# Designing a minibinder against a Moraxella TfoX domain

The target is a TfoX N-terminal domain-containing protein from Moraxella, and the sequence shown may be just one domain of it. Its binding site spans several strands and loops, mixing aromatic and methionine side chains with charged ones.

Target sequence: MNELAEYLIDVLSPLGRLSARRMFGETCLFVNGQMFAIISADDDIFVKTHHLTDGDIPFTYQRQGKTVAMRYIKIDNSLLDDADMLISVIRQKLHNEKS

Starting design, a 79-residue minibinder: MVLGIKRLGDIIIIYAKINGTYYRFEVFISAYKDEDSEAYVAYKLVNGEWVKVSREELRKVLSKRERRYLLGEVARVLQ

Here is the predicted structure of the unmutated complex.
């Protein structure tokens, strides 16, 4: 298990039933059976959001010669020091109104 | 190159051609597995048969770019 994933599963427990799955060398986090976060091989953390805004750094990959930007955005690693704030940010992104 | 992807309940199936070889990935998205469990198994097509591929072989076959591509496709299907 990625050490960062172990930390997040512990501190994010107020969000629900957490689990992690290693997929293709990166670690995906699930809450109540739904994927909500990706920990990249470089230990960047991307959290699911309902929409992308200016300034967001999305998780991207190349698909058929095109860059696909997913609705998973990189969070600032400074948030890892404040578990209550991290929970609040993730909750807001997961529970925002669908646009 | 992903040739096809579909979701069957808690399993996502990916068909891909990589370095001239056809692969089938079966990705398990069930939350009941332990944190250290591997989330997928892979098969390659050899003489008309699907043969299971080890993690060690996959590490040699899949580049970082290809792994990110496969993960991105899984995440897109789950989106």
């Amino acid at each position: 298990m990625n050490e960062l994933a172990e930390y997040l599963i512990d501190v994010l427990s107020p969000l629900g039933r957490l689990s992690a799955r290693r997929m293709f060398g990166e670690t995906c986090l699930f809450v109540n059976g739904q994927m909500f976060a990706i920990i990249s091989a470089d230990d960047d953390i991307f959290v699911k959001t309902h929409h992308l805004t200016d300034g967001d750094i999305p998780f991207t990959y190349q698909r058929q010669g095109k860059t696909v930007a997913m609705r998973y955005i990189k969070i600032d690693n400074s948030l890892l020091d404040d578990a209550d704030m991290l929970i609040s940010v993730i909750r807001q992104k997961l529970h925002n109104e669908k646009s | 190159m992903v040739l096809g992807i579909k979701r069957l309940g808690d399993i996502i199936i990916i068909y891909a051609k990589i370095n001239g070889t056809y692969y089938r990935f079966e990705v398990f998205i069930s939350a009941y597995k332990d944190e250290d469990s591997e989330a997928y198994v892979a098969y390659k097509l050899v003489n008309g048969e699907w043969v299971k591929v080890s993690r060690e072989e996959l590490r040699k076959v899949l580049s970082k770019r290809e792994r990110r591509y496969l993960l991105g496709e899984v995440a897109r299907v789950l989106q």

Initially, the binder's sheet and the loop after its third strand meet target residues Arg21 to Phe24. Its second helix runs past target Phe24, Tyr61, Arg63 and Met35. All structures and outcomes here are computed, not measured, with each change judged by its predicted interface. Every variant is built on and compared with the working design, the best so far.

## The loop, sheet and helix

What does Y32R/E38N/Y40H do to the starting design? Predicted binding is essentially unchanged, and the changes are not kept. Binder Asn38 gives up the glutamate's salt bridge to target Arg22, while His40 rests on target Phe24 as the tyrosine did. Binder position 32 only grazes target Arg21 either way.

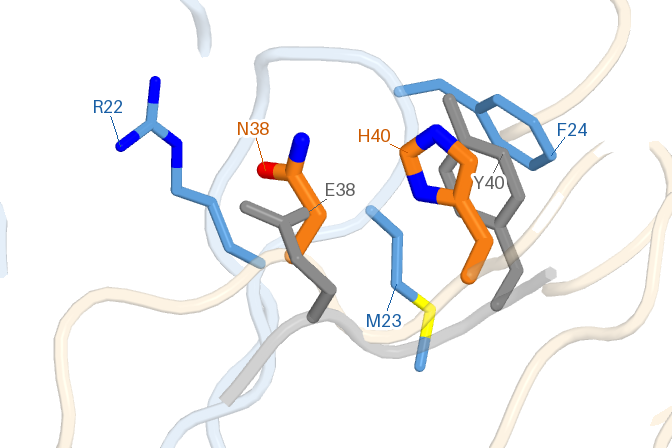
E38N and Y40H beside target Arg22, Met23 and Phe24, with old side chains gray, new ones orange and target residues blue. Dashes in these pictures mark polar contacts in a single prediction; some don't hold up in repeat predictions, and the text doesn't count them.

How does E26D/Y69E compare? It ranks higher and becomes the working design. Binder Tyr69 lay against target Tyr61 and Arg63, whereas Glu69 keeps only Tyr61. A negative charge may suit the arginine's neighborhood, though no salt bridge appears. Binder position 26 makes no lasting contact, but its contribution cannot be separated out.

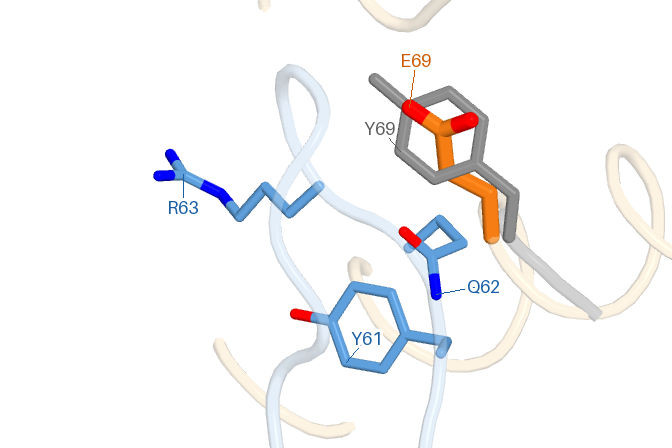
Y69E beside target Tyr61, Gln62 and Arg63.

What about E35L, in the loop? Predicted binding is greatly reduced. Binder Glu35 only brushed target Met1, yet with leucine the complex cannot be placed reliably. So slight a contact does not explain the loss.

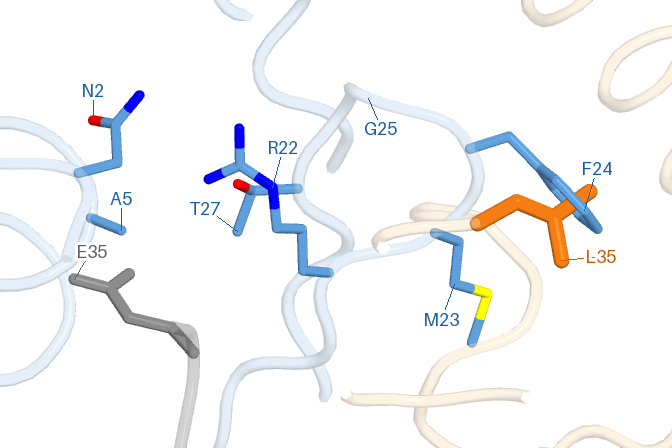
E35L, overlaid on the earlier pose, near target Asn2, Ala5 and Arg22 to Gly25.

What happens with V27S, in the third strand? It is predicted to bind worse. Binder Val27 nestled against target Met23 and Phe24, and serine holds neither. Despite new hydrogen bonds elsewhere, this patch seems to need a nonpolar partner.

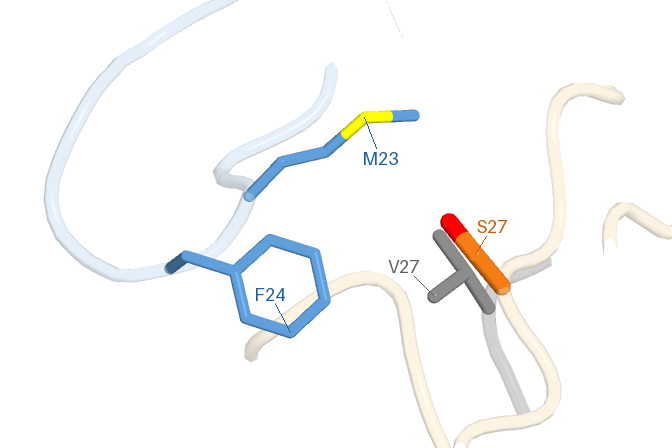
V27S beside target Met23 and Phe24.

Where does the helix pair E69R/E73I rank? Lower than the working design. Binder Arg69 still leans on target Tyr61, but Ile73 loses the glutamate's hydrogen bond and packing with that ring, and its salt bridge to target Arg63. Removing two acids near an arginine is a plausible cost.

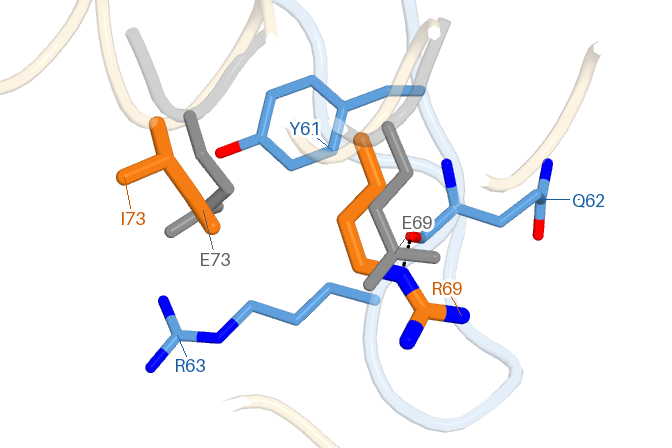
E69R and E73I beside target Tyr61, Gln62 and Arg63.

And Y32F/S37G/A39S, all in the loop? Predicted binding is improved, and all three carry forward. Binder Ser39 keeps alanine's backbone pairing with target Arg22 and adds hydrogen bonds to target Arg21 and the Arg22 backbone. Binder Phe32 gains a backbone hydrogen bond to target Arg21, while Gly37 remains peripheral. The added bonds may anchor the loop, though no single change can take the credit.

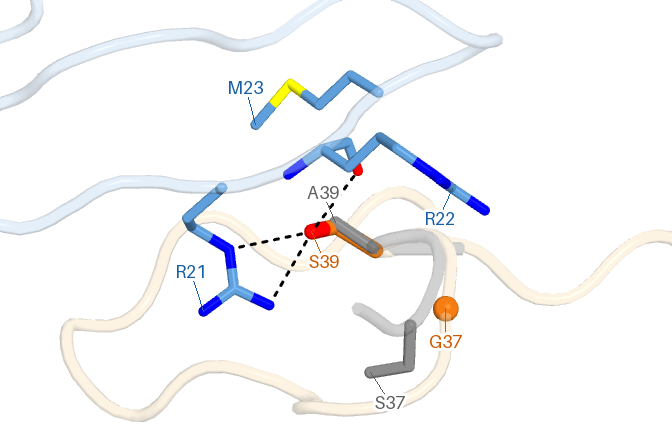
A39S and S37G beside target Arg21, Arg22 and Met23.

## Around target Tyr61 and Arg21

What comes of F28Y/E73D? The pair is expected to reduce affinity. Binder Tyr28 preserves the backbone hydrogen bond to target Arg21. Binder Asp73 keeps the salt bridge to target Arg63 but, one carbon shorter, no longer reaches Tyr61, suggesting that charge alone is insufficient.

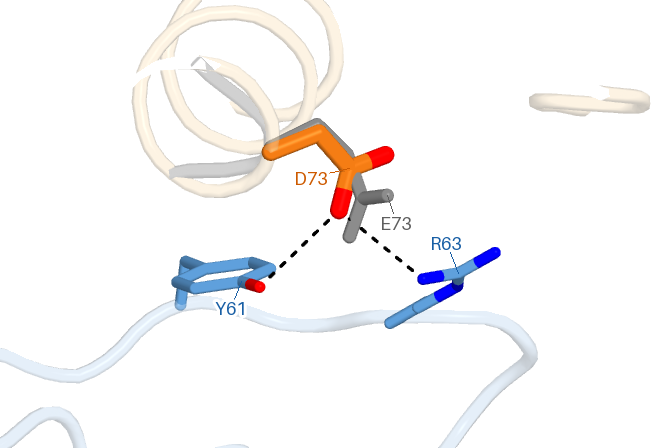
E73D beside target Tyr61 and Arg63.

How does F28L/R76Y fare? It ranks lower. Binder Tyr76 removes a positive charge close to target Arg63 but scarcely meets target Met70. Meanwhile, binder positions 28 and 32 lose their backbone hydrogen bonds to target Arg21, which may outweigh any relief from repulsion.

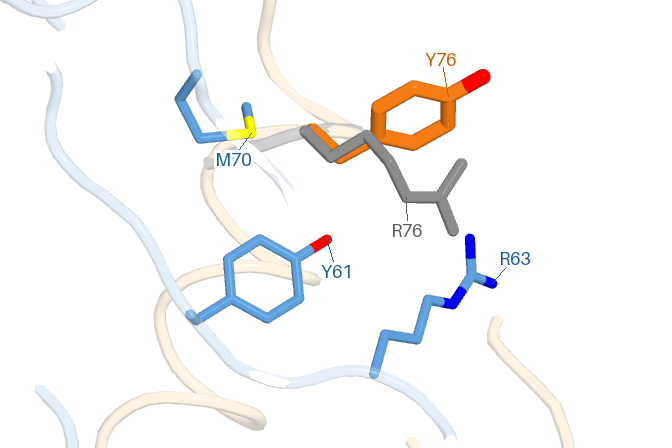
R76Y beside target Tyr61, Arg63 and Met70.

What would you expect from F28T/R68K? Predicted binding is reduced. Binder Lys68 retains arginine's contacts with target Phe59 and Thr60, but loses the salt bridge to target Glu26 and the packing against Tyr61. The same two bonds to target Arg21 vanish again, hinting that a ring at binder position 28 helps set the backbone.

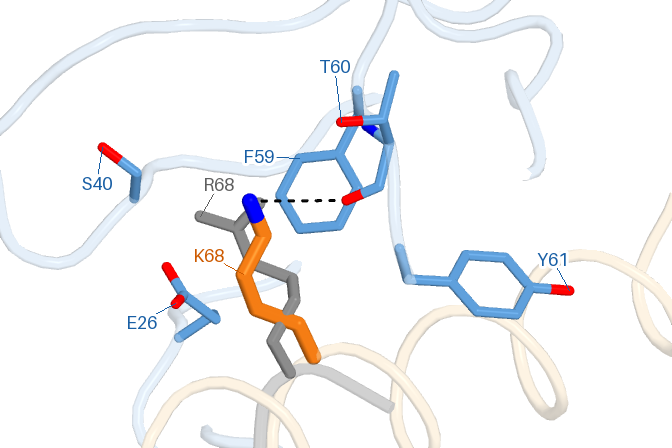
R68K among target Glu26, Ser40, Phe59, Thr60 and Tyr61.

What does E73M do alone? Predicted binding is about the same, so Glu73 stays. Methionine replaces polar bonds with packing against target Tyr61 and Arg63, and binder Glu69 picks up the salt bridge. Reach may be what matters at position 73: glutamate and methionine touch the target ring, while aspartate and isoleucine do not.

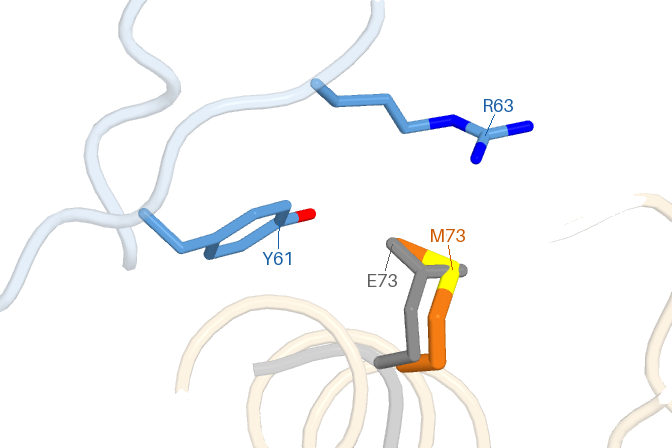
E73M beside target Tyr61 and Arg63.

## Around target Met23 and Phe24

Does I29L make a difference? It is predicted to bind better and joins the working design. Binder Ile29 sat against target Met23, whereas leucine only skims target Arg21 and Met23. The contacts do not account for this gain.

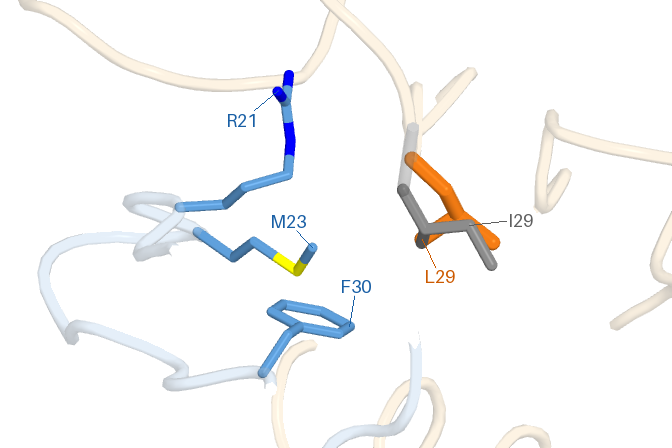
I29L beside target Arg21, Met23 and Phe30.

What follows from L29E/E38D/L70F? The variant ranks far lower. Binder Glu38 had a salt bridge to target Arg22 and hydrogen bonds to the target backbone at Phe24 and Gly25; Asp38 holds none of them. Binder Glu29 gains a backbone hydrogen bond to target Arg21, and Phe70 meets target Phe24 as leucine did. The loss at position 38 probably contributes.

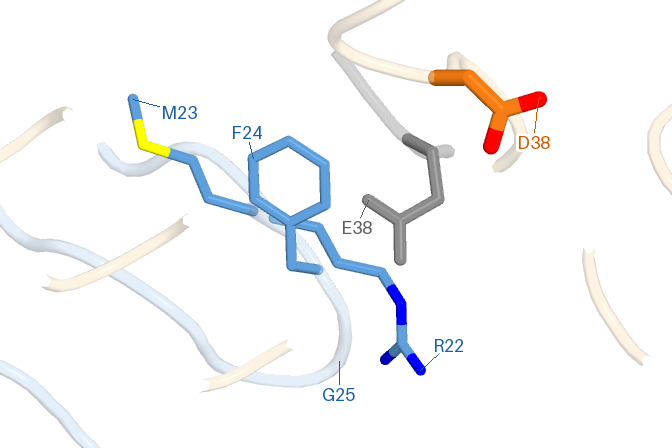
E38D beside target Arg22, Met23, Phe24 and Gly25.

And E38D/V74T? Predicted binding is reduced, though less steeply. Here binder Asp38 keeps the salt bridge to target Arg22 but still misses the backbone of Phe24 and Gly25, apparently for lack of length. Binder position 74 hardly touches the target before or after, although threonine may share the cost.

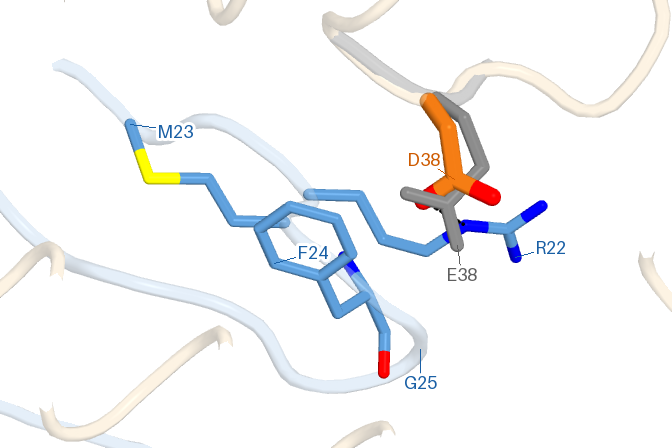
E38D in this variant, with target Arg22 to Gly25.

What is the effect of F25P? It is expected to reduce affinity. Proline still contacts target Phe24, but binder Glu38 stops packing against that ring. Lacking both an aromatic face and a backbone NH, proline may fit less well or disturb the strand.

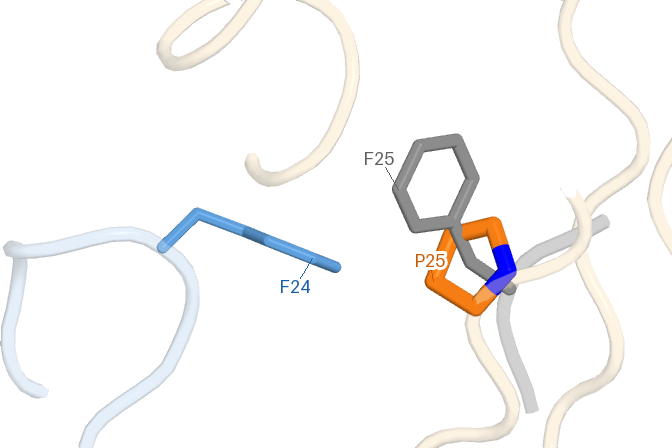
F25P beside target Phe24.

Which way does V27I/L71M go? It ranks lower. Binder Ile27 keeps valine's partners, and Met71 adds target Cys28 and Phe59 to leucine's contacts with target Met23 and Glu26. Binder Ile14, however, leaves target Phe24, so the extra reach may come at the expense of fit.

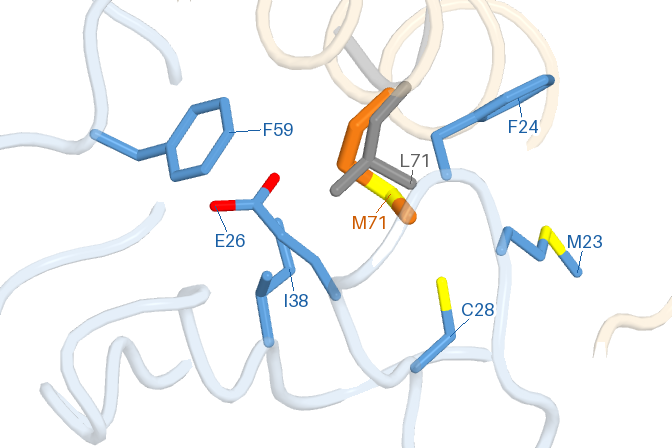
L71M among target Met23, Phe24, Glu26, Cys28, Ile38 and Phe59.

How about E38L/K64R/L71F? It is predicted to bind far worse, and no dependable bound arrangement emerges. Leucine cannot make binder Glu38's polar bonds, and Phe71 may crowd target Met23 and Glu26. Binder Lys64 had paired with target Asp42, as arginine could in principle. The individual effects remain unresolved.

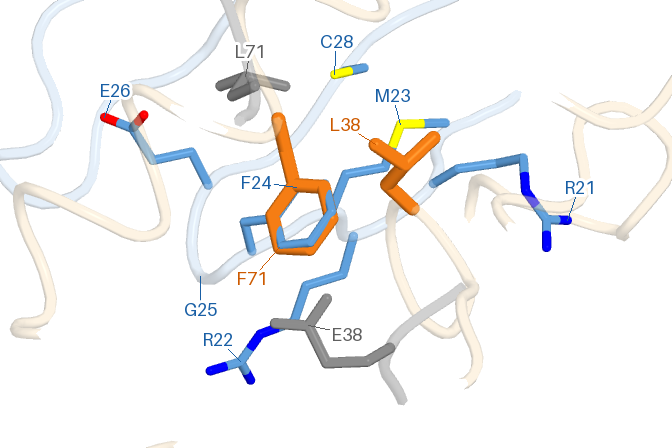
E38L and L71F, overlaid on the earlier pose, near target Arg21 to Glu26 and Cys28.

What does L29M bring? Predicted binding is reduced. Methionine settles against target Met23, which leucine only skimmed, while binder Val27 loses that contact. Both isoleucine and methionine pack there and rank below leucine, so closer contact from position 29 appears to be no advantage.

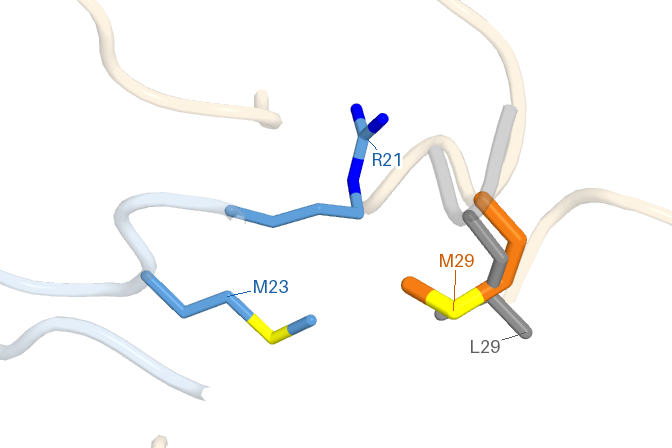
L29M beside target Arg21 and Met23.

## Target Arg21, Phe30 and Met35

Where does F32K/L78V land? It ranks far lower. Binder Lys32 keeps the backbone hydrogen bond to target Arg21 but brings a like charge near it. Binder Leu78 covered target Phe30 and Met35, and the shorter valine reaches only Met35. Either change could be responsible.

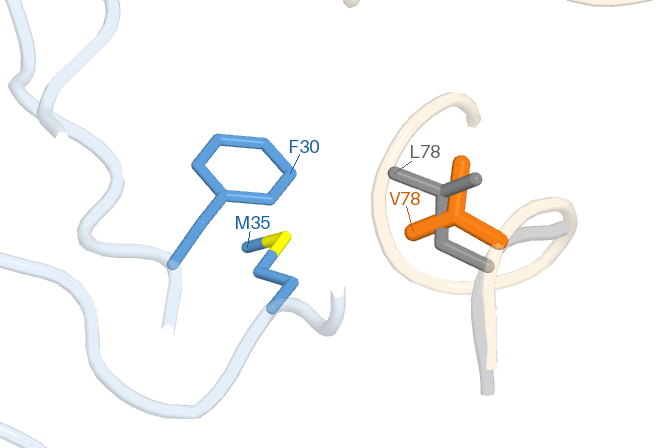
L78V beside target Phe30 and Met35.

## The whole interface

The best design carries E26D/I29L/Y32F/S37G/A39S/Y69E. It ranks far higher than the start, and its interface is predicted with confidence.

Final sequence: MVLGIKRLGDIIIIYAKINGTYYRFDVFLSAFKDEDGESYVAYKLVNGEWVKVSREELRKVLSKRERRELLGEVARVLQ

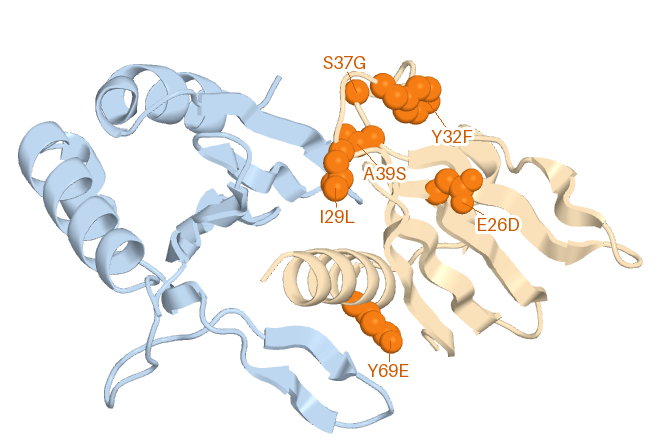
The final complex, with the target pale blue, the binder pale orange and side chains that differ from the start as orange spheres.

The predictions favor a nonpolar cradle around target Met23 and Phe24, formed by binder Ile14, Phe25, Val27, Tyr40, Leu70 and Leu71. Along target Arg21 to Gly25, they favor a binder glutamate at 38 that reaches the target backbone, serine at 39, aromatic residues at 28 and 32, and leucine at 29.

On the helix, they favor binder Arg68 spanning target Glu26 and Tyr61, an acid at 69, a long side chain such as glutamate or methionine at 73, and Leu78 over target Phe30 and Met35.

Single changes argue against proline at binder position 25, serine at 27, methionine at 29 and leucine at 35. Shorter side chains at 38, 68, 73 and 78 also look unfavorable, although that advice, like the preferences at 28, 32, 39 and 69, rests on changes made in combination.